Student: What surface of the target does this minibinder cover?

Tutor: A mostly helical face of the exodeoxyribonuclease VII small subunit from Flammeovirga, where leucines, valines and alanines lie among polar side chains. The structures, and every verdict on whether binding rises, falls or holds, are computed rather than measured.

Student: The target sequence is: MPKKEEQLTYESALEELQNIQEQLDNEEVAIDDLSKLAQRAKFLVNWCRNKLQGIDKELSDIFTEED

The starting binder is: NEEEEEEEGGLGGEYKRVERRLGKAFRRLVVLQIKEDLLELKFMEFKNNPNMALIVHIIKIKLKIIKPKIAKAEARVAKLEAELKAVEEKIAQ

This is the structural model for those sequences.
């Protein structure tokens, strides 16, 4: 079972998001393919958001501010 | 494959025309959503960096501009989805 999420980095996720955006800009895409690209883009964005939120929490803890 | 179907008259033609318009509207919405998501990620990345205060301000302006475009694109998709459903119901009669 592929574990794409485990192999992602913030940089690679952004690169893939950019590639998806370029595909949508440069080609007519069938609605089924469009739906898959949209779902993948939403996954990547959520992954990146969670990554950044985790970093913010760690930095907050390190700098000893309450919560 | 050999011959692409042209627009047809009647309900079959109307279905294909509305379906094509829906595909274009949905593509537009997805592109805008990705652009907004990227702006929000950049905002999260830089929001607490005082050296990036100007860039954060610009991101906020871009978000303010893109959000109404997304709302308009969402409304267009919803309208076309309703139109497609109405045509489907007429075909089923």
């Amino acid at each position: 079972m592929p574990k794409k999420e485990e192999q992602l980095t913030y940089e690679s996720a952004l690169e893939e998001l950019q590639n998806i955006q370029e595909q949508l800009d440069n080609e007519e895409v069938a609605i089924d393919d469009l739906s898959k690209l949209a779902q993948r883009a939403k996954f990547l964005v959520n992954w990146c958001r969670n990554k950044l939120q985790g970093i913010d929490k760690e930095l907050s803890d390190i700098f000893t501010e309450e919560d | 494959n050999e011959e692409e179907e042209e627009e047809e008259g009647g309900l079959g033609g109307e279905y294909k025309r509305v379906e094509r318009r829906l595909g274009k509207a949905f593509r537009r919405l997805v592109v805008l959503q990705i652009k907004e998501d990227l702006l929000e990620l950049k905002f999260m990345e830089f929001k607490n960096n005082p050296n990036m205060a100007l860039i954060v301000h610009i991101i906020k302006i871009k978000l303010k501009i893109i959000k109404p475009k997304i709302a308009k694109a969402e409304a267009r998709v919803a309208k076309l989805e309703a139109e497609l459903k109405a045509v489907e119901e007429k075909i089923a009669q």

How would G23H/L38M change its engagement? In its first helix, Gly23 has no stable contact, while Leu38 rests against target Leu17 and Gln21.

Tutor: Predicted engagement strengthens, making this design the current lead. His23 hydrogen-bonds to the backbone of target Val29 and meets Ala30 and Ile31, while Met38 touches target Leu17 and Gln18. Binder Arg27 gains a hydrogen bond to the target's Leu24 backbone. Histidine plausibly adds an anchor, but neither replacement is tested alone.

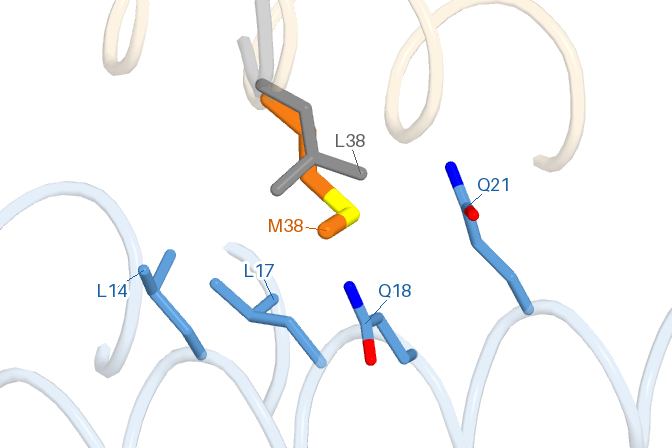
L38M beside target Leu17, Gln18 and Gln21, with the old side chain gray, the new one orange and target residues blue. Throughout, dashed lines are the polar contacts of just the one model drawn; the text follows the consensus of the predictions, so the two can differ.

Student: What happens to affinity with F26Y/L41F? Phe26 touches target Leu34, and Leu41, farther along the same helix, touches target Cys48 and Arg49.

Tutor: Predicted affinity falls sharply. No reliable pose emerges, so contacts cannot show which of the larger side chains is responsible.

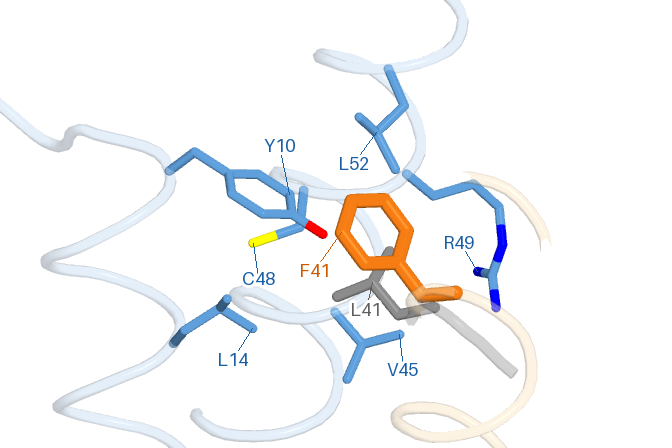
L41F overlaid on the earlier pose, near target Val45, Cys48 and Arg49.

Student: Is F26R, replacing that same ring against target Leu34, predicted to strengthen or weaken binding?

Tutor: It is predicted to strengthen it, and becomes the current lead. Arg26 only grazes target Leu34, which binder His23 now contacts, while binder Arg27 loses its bond to target Leu24. A flexible, polar residue may suit this edge, though the contacts don't clearly explain the gain.

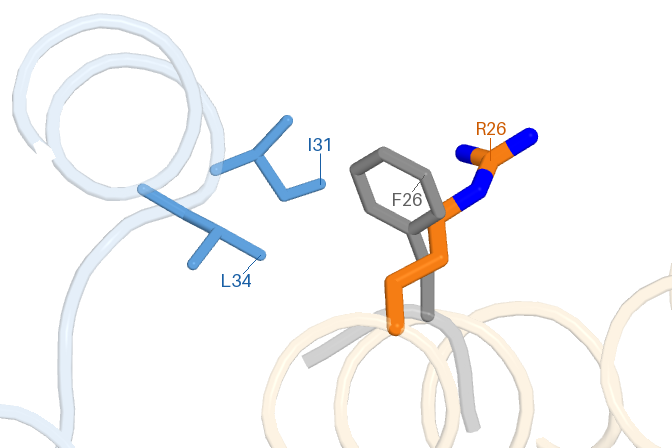
F26R beside target Ile31 and Leu34.

Student: Would R27F count as affinity-maturing? Arg27 lies against target Leu24 and Leu34 and hydrogen-bonds to the Glu27 backbone.

Tutor: No, it severely erodes predicted affinity. Phe27 touches target Val29 and Leu34, while binder His23 loses its contacts with both. The ring cannot hydrogen-bond, and may also displace the histidine.

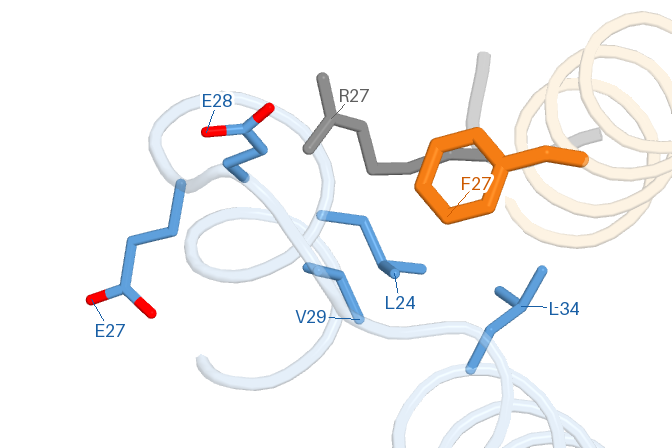
R27F among target Leu24, Glu27, Val29 and Leu34.

Student: Is M38K/I58T worth synthesizing for tighter binding? Met38 touches target Leu17 and Gln18; Ile58, in the binder's second helix, has no lasting contact.

Tutor: Likely so: predicted binding improves, and this becomes the current lead. Lys38 hydrogen-bonds to target Gln18 and Gln21, and binder Arg27 trades its bond to target Glu27 for packing. Thr58 stays off the interface, so pairing lysine's amine with the glutamine amides is the likelier cause, though it isn't isolated.

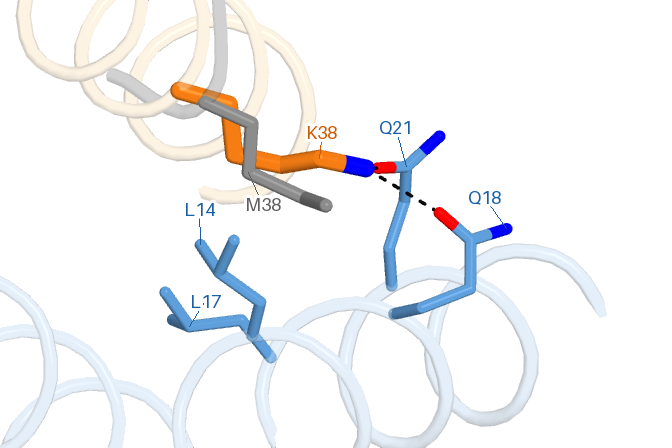
M38K beside target Leu17, Gln18 and Gln21.

Student: How would K38F, replacing the partner of those glutamines, alter engagement?

Tutor: It greatly weakens modelled engagement. Phe38 meets target Leu14 and Gln18 without the hydrogen bonds. Binder Met44 also loses target Arg49, and binder Glu45 its bond to target Tyr10. A rigid, nonpolar ring seems poorly matched to these amides.

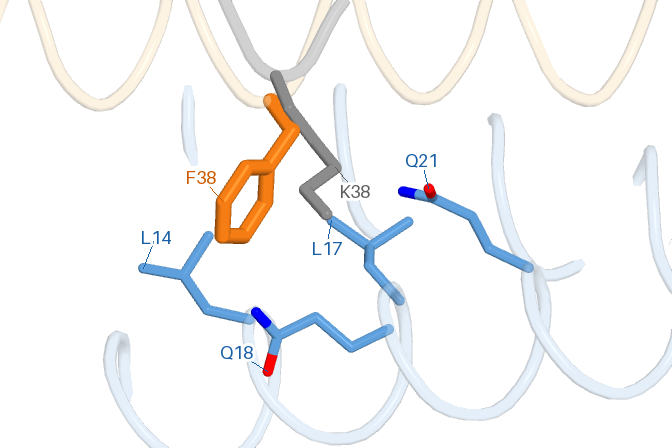
K38F beside target Leu14, Gln18 and Gln21.

Student: What does E40D do to affinity? Glu40 only brushes target Arg49.

Tutor: Computed affinity holds steady, so the current lead stays. The shorter Asp40 has no stable contact, and binder Glu45 loses its bond to target Tyr10, suggesting that neither interaction matters much.

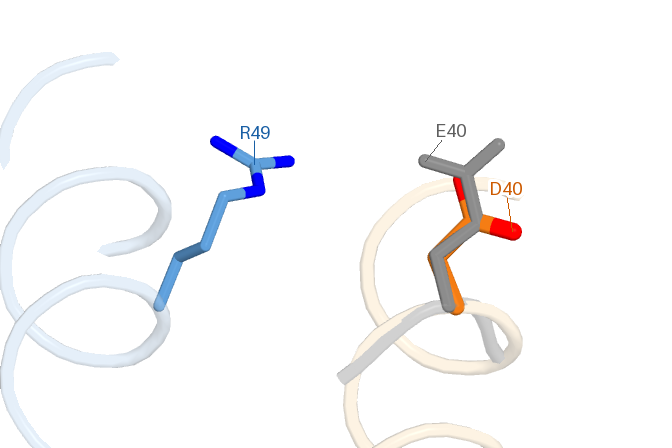
E40D near target Arg49.

Student: Should E40D/L41F strengthen or weaken binding? Beside that lightly engaged Glu40, Leu41 sits against target Val45, Cys48 and Arg49.

Tutor: It is predicted to weaken it greatly. Phe41 keeps those partners and adds target Leu14 and Leu52, but binder Met44 loses target Arg49. Since E40D alone is neutral, phenylalanine is the likely cause, perhaps through crowding. Touching more residues need not mean fitting better.

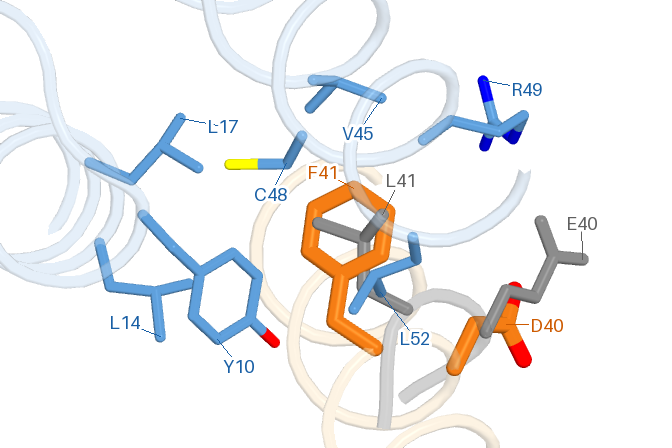
E40D/L41F near target Leu14, Val45, Cys48, Arg49 and Leu52.

Student: Would K24E/E40D mature affinity? Lys24 has no regular partner, and Glu40 skims target Arg49.

Tutor: No, predicted affinity stays flat. Asp40 makes no contact, and Glu24 sits near the like-charged target Glu27. Water may screen that repulsion.

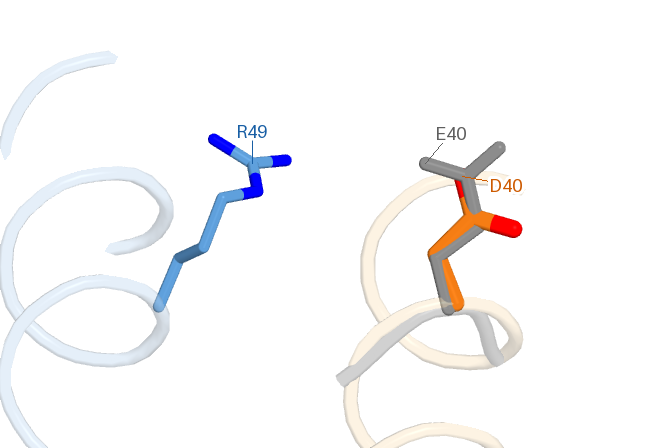
E40D with target Arg49.

Student: Is E5D worth making? Glu5 lies in a binder loop without steady target contact.

Tutor: Probably not; predicted binding looks unchanged. Asp5 keeps the charge and likewise finds no partner.

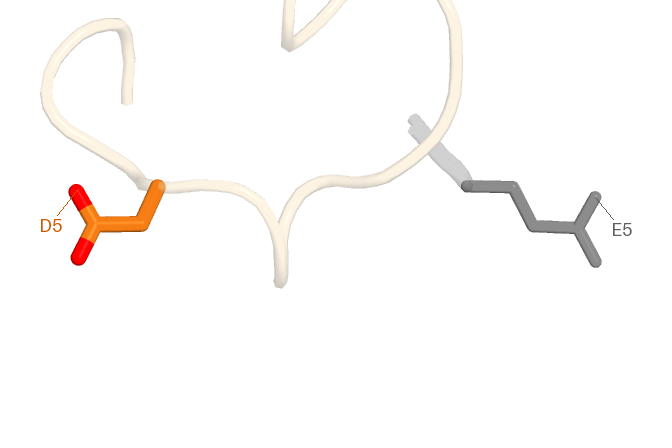
E5D, with the old binder overlaid on the new pose.

Student: How would I34N/E40K affect engagement? Ile34 nestles against target Gln21 and Ala41, while Glu40 just reaches target Arg49.

Tutor: Predicted engagement is far weaker, with no dependable pose. Asparagine may spoil a central hydrophobic contact, or lysine may repel target Arg49; this design cannot separate the two.

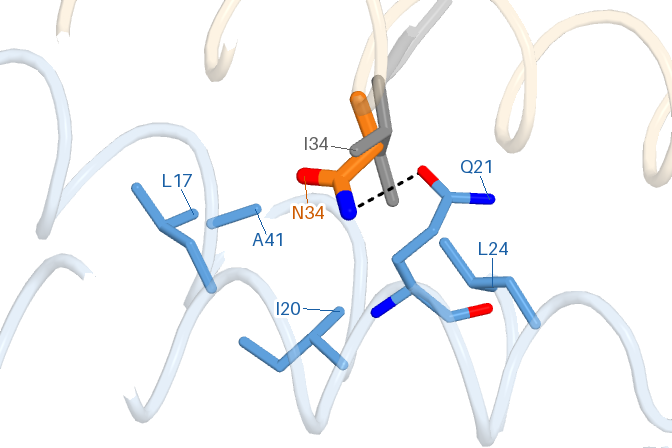
I34N among target Leu17, Gln21, Leu24 and Ala41.

Student: What happens to affinity with N1S, at the binder's unengaged tip?

Tutor: It is expected to hold steady. Ser1 also stays off the target, presumably leaving the interface undisturbed.

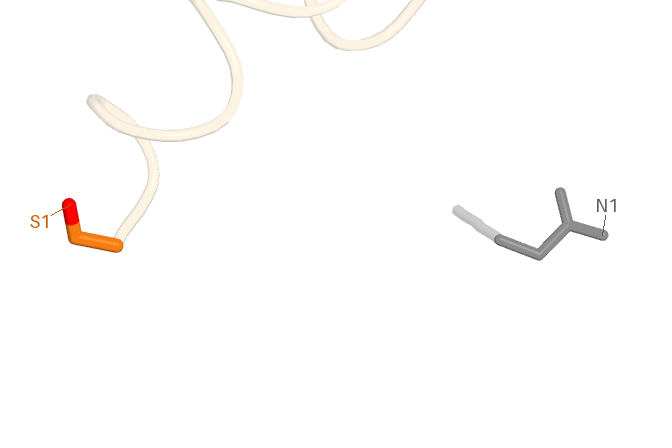
N1S, with the old binder superimposed on the new pose.

Student: Does L54K strengthen or weaken binding? Leu54, in the binder's second helix, has no persistent target contact.

Tutor: Neither; predicted binding stays about the same. Lys54 finds no partner either, so its charge probably matters little.

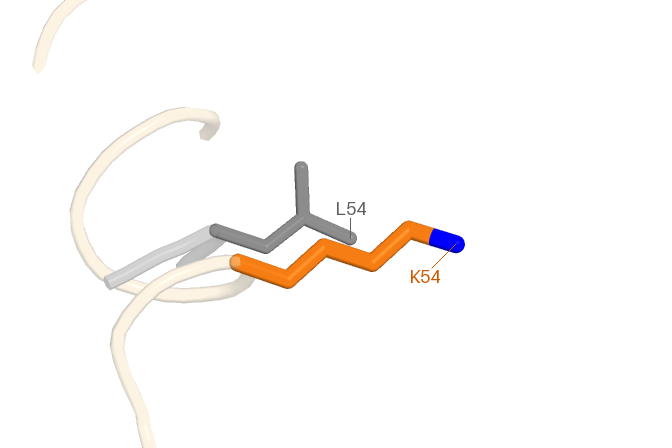
L54K on the binder.

Student: Is R27K/F43H affinity-maturing? Arg27 now touches target Leu24, Glu27 and Leu34, with a hydrogen bond to the Leu24 backbone and a salt bridge to Glu27. Phe43 is unengaged.

Tutor: No, computed affinity stays level. Lys27 keeps the packing against target Leu24 and Leu34 without the polar links, and His43 makes no contact. Given the phenylalanine result, a long, flexible, positive side chain may matter more than those particular bonds.

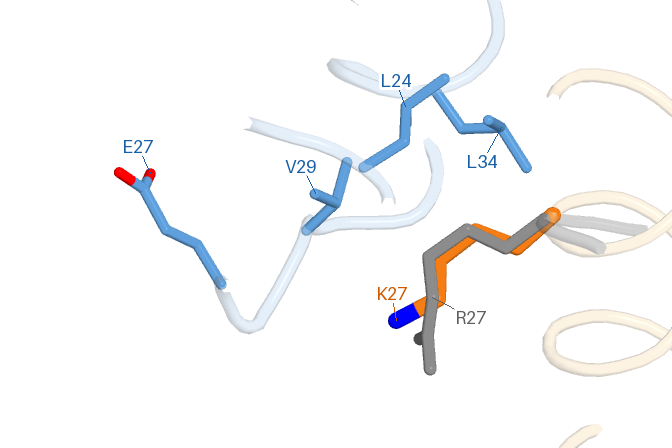
R27K beside target Leu24, Glu27 and Leu34.

Student: Would I34V/L41Q merit synthesis? Ile34 contacts target Gln21 and Ala41, and Leu41 contacts target Val45, Cys48 and Arg49.

Tutor: No, it is predicted to bind far worse, and its placement is uncertain. Shortening one hydrophobic side chain and making another polar could each loosen the packing.

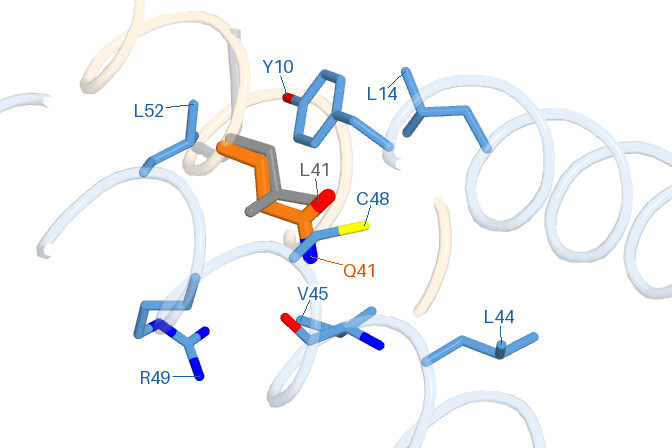
L41Q overlaid on the earlier pose, near target Val45, Cys48 and Arg49.

Student: How would R26W/D37L change engagement? Arg26 grazes target Leu34, and Asp37 rests on target Val45.

Tutor: Modelled engagement weakens greatly, and the binder shifts. Trp26 meets target Leu34 and Ala38, while Leu37 reaches target Tyr10, Leu14, Val45 and Cys48. Other contacts form too, but binder His23 loses target Val29 and Ile31, and binder Arg27 loses target Leu34. The added hydrophobic bulk may pull the helix off its anchors, though neither replacement can be singled out.

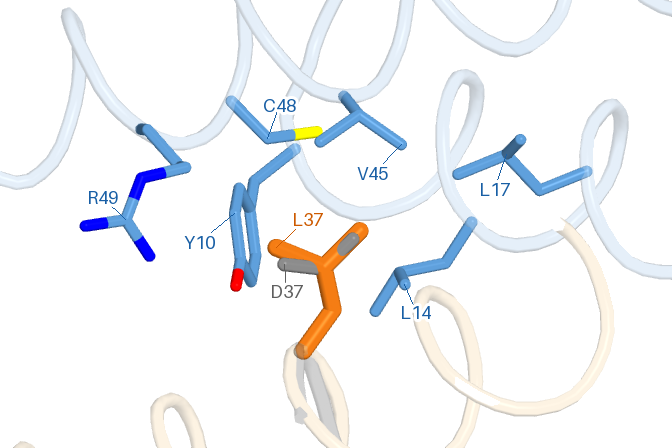
D37L near target Tyr10, Leu14, Val45 and Cys48, with the old binder overlaid on the new pose.

Student: What becomes of affinity when L41Y alone replaces the leucine against target Val45, Cys48 and Arg49?

Tutor: Predicted affinity drops steeply, leaving no trustworthy pose. As with phenylalanine, the ring is probably too bulky for this site.

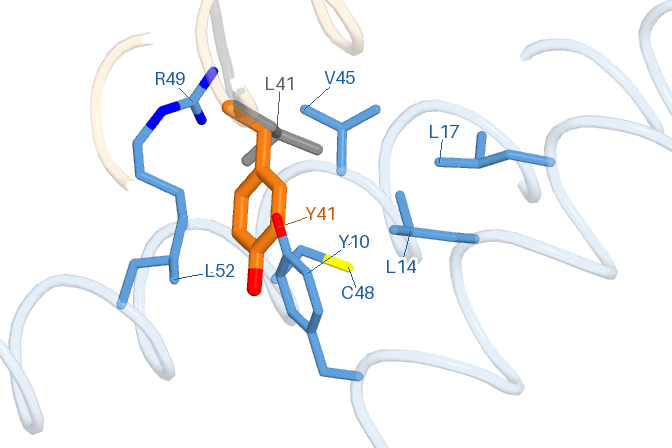
L41Y placed on the earlier pose, near target Val45, Cys48 and Arg49.

Student: Is E45R expected to strengthen or weaken binding? Glu45 hydrogen-bonds to target Tyr10 and touches Leu52.

Tutor: Neither; the prediction is about the same. Arg45 lies against both residues, and binder Arg27 gains a bond to the target's Glu27 backbone. The sign of the charge at position 45 seems unimportant.

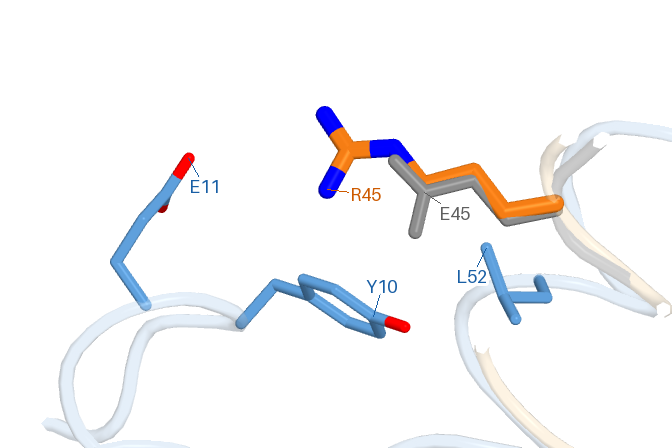
E45R beside target Tyr10, Glu11 and Leu52.

Student: Would E83Q mature affinity? Glu83, in the binder's second helix, has no stable target contact.

Tutor: No, predicted affinity is flat. Gln83 is equally unengaged, and binder Glu45 loses its bond to target Tyr10, again without apparent cost.

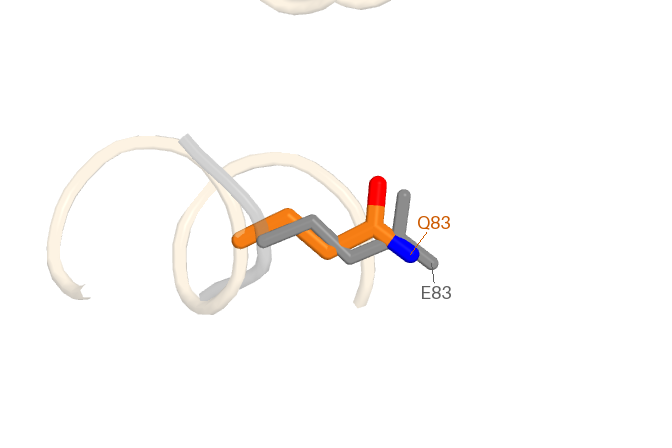
E83Q on the binder.

Student: Which design comes out best overall?

Tutor: The current lead, carrying G23H/F26R/L38K/I58T, with a confidently modelled interface and far better predicted binding than the start. Its sequence is: NEEEEEEEGGLGGEYKRVERRLHKARRRLVVLQIKEDKLELKFMEFKNNPNMALIVHTIKIKLKIIKPKIAKAEARVAKLEAELKAVEEKIAQ

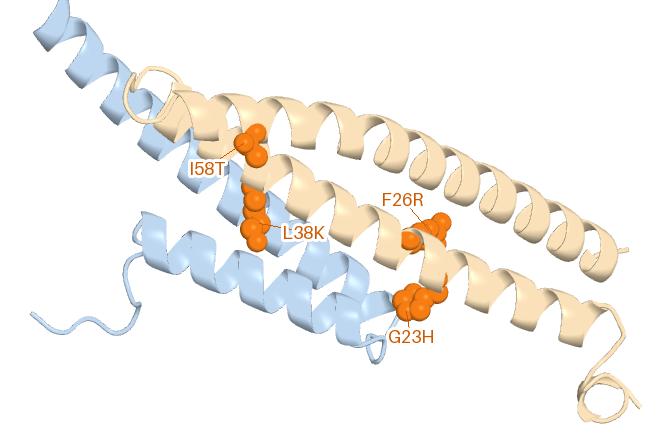
The final complex, with the target pale blue, the binder pale orange and the G23H/F26R/L38K/I58T side chains as orange spheres.

Student: So what does this target want from a binder?

Tutor: The predictions favor one contact helix with an aliphatic middle and polar side chains around it. Binder Val30, Val31 and Ile34 cover target Leu24, Leu34, Ala38 and Ala41. Binder Leu41 fits against target Val45, Cys48 and Arg49, flanked by binder Asp37 and Met44.

Around that core, they favor histidine at binder position 23 to reach the target's loop backbone, arginine over phenylalanine at 26, arginine or lysine at 27, and lysine at 38 for the target's glutamines. They argue against aromatic rings at 27, 38 and 41. Less certainly, since these come in pairs, they disfavor polar replacements at 34 and 41 and extra hydrophobic bulk at 26 and 37. Lone replacements away from the interface make little predicted difference.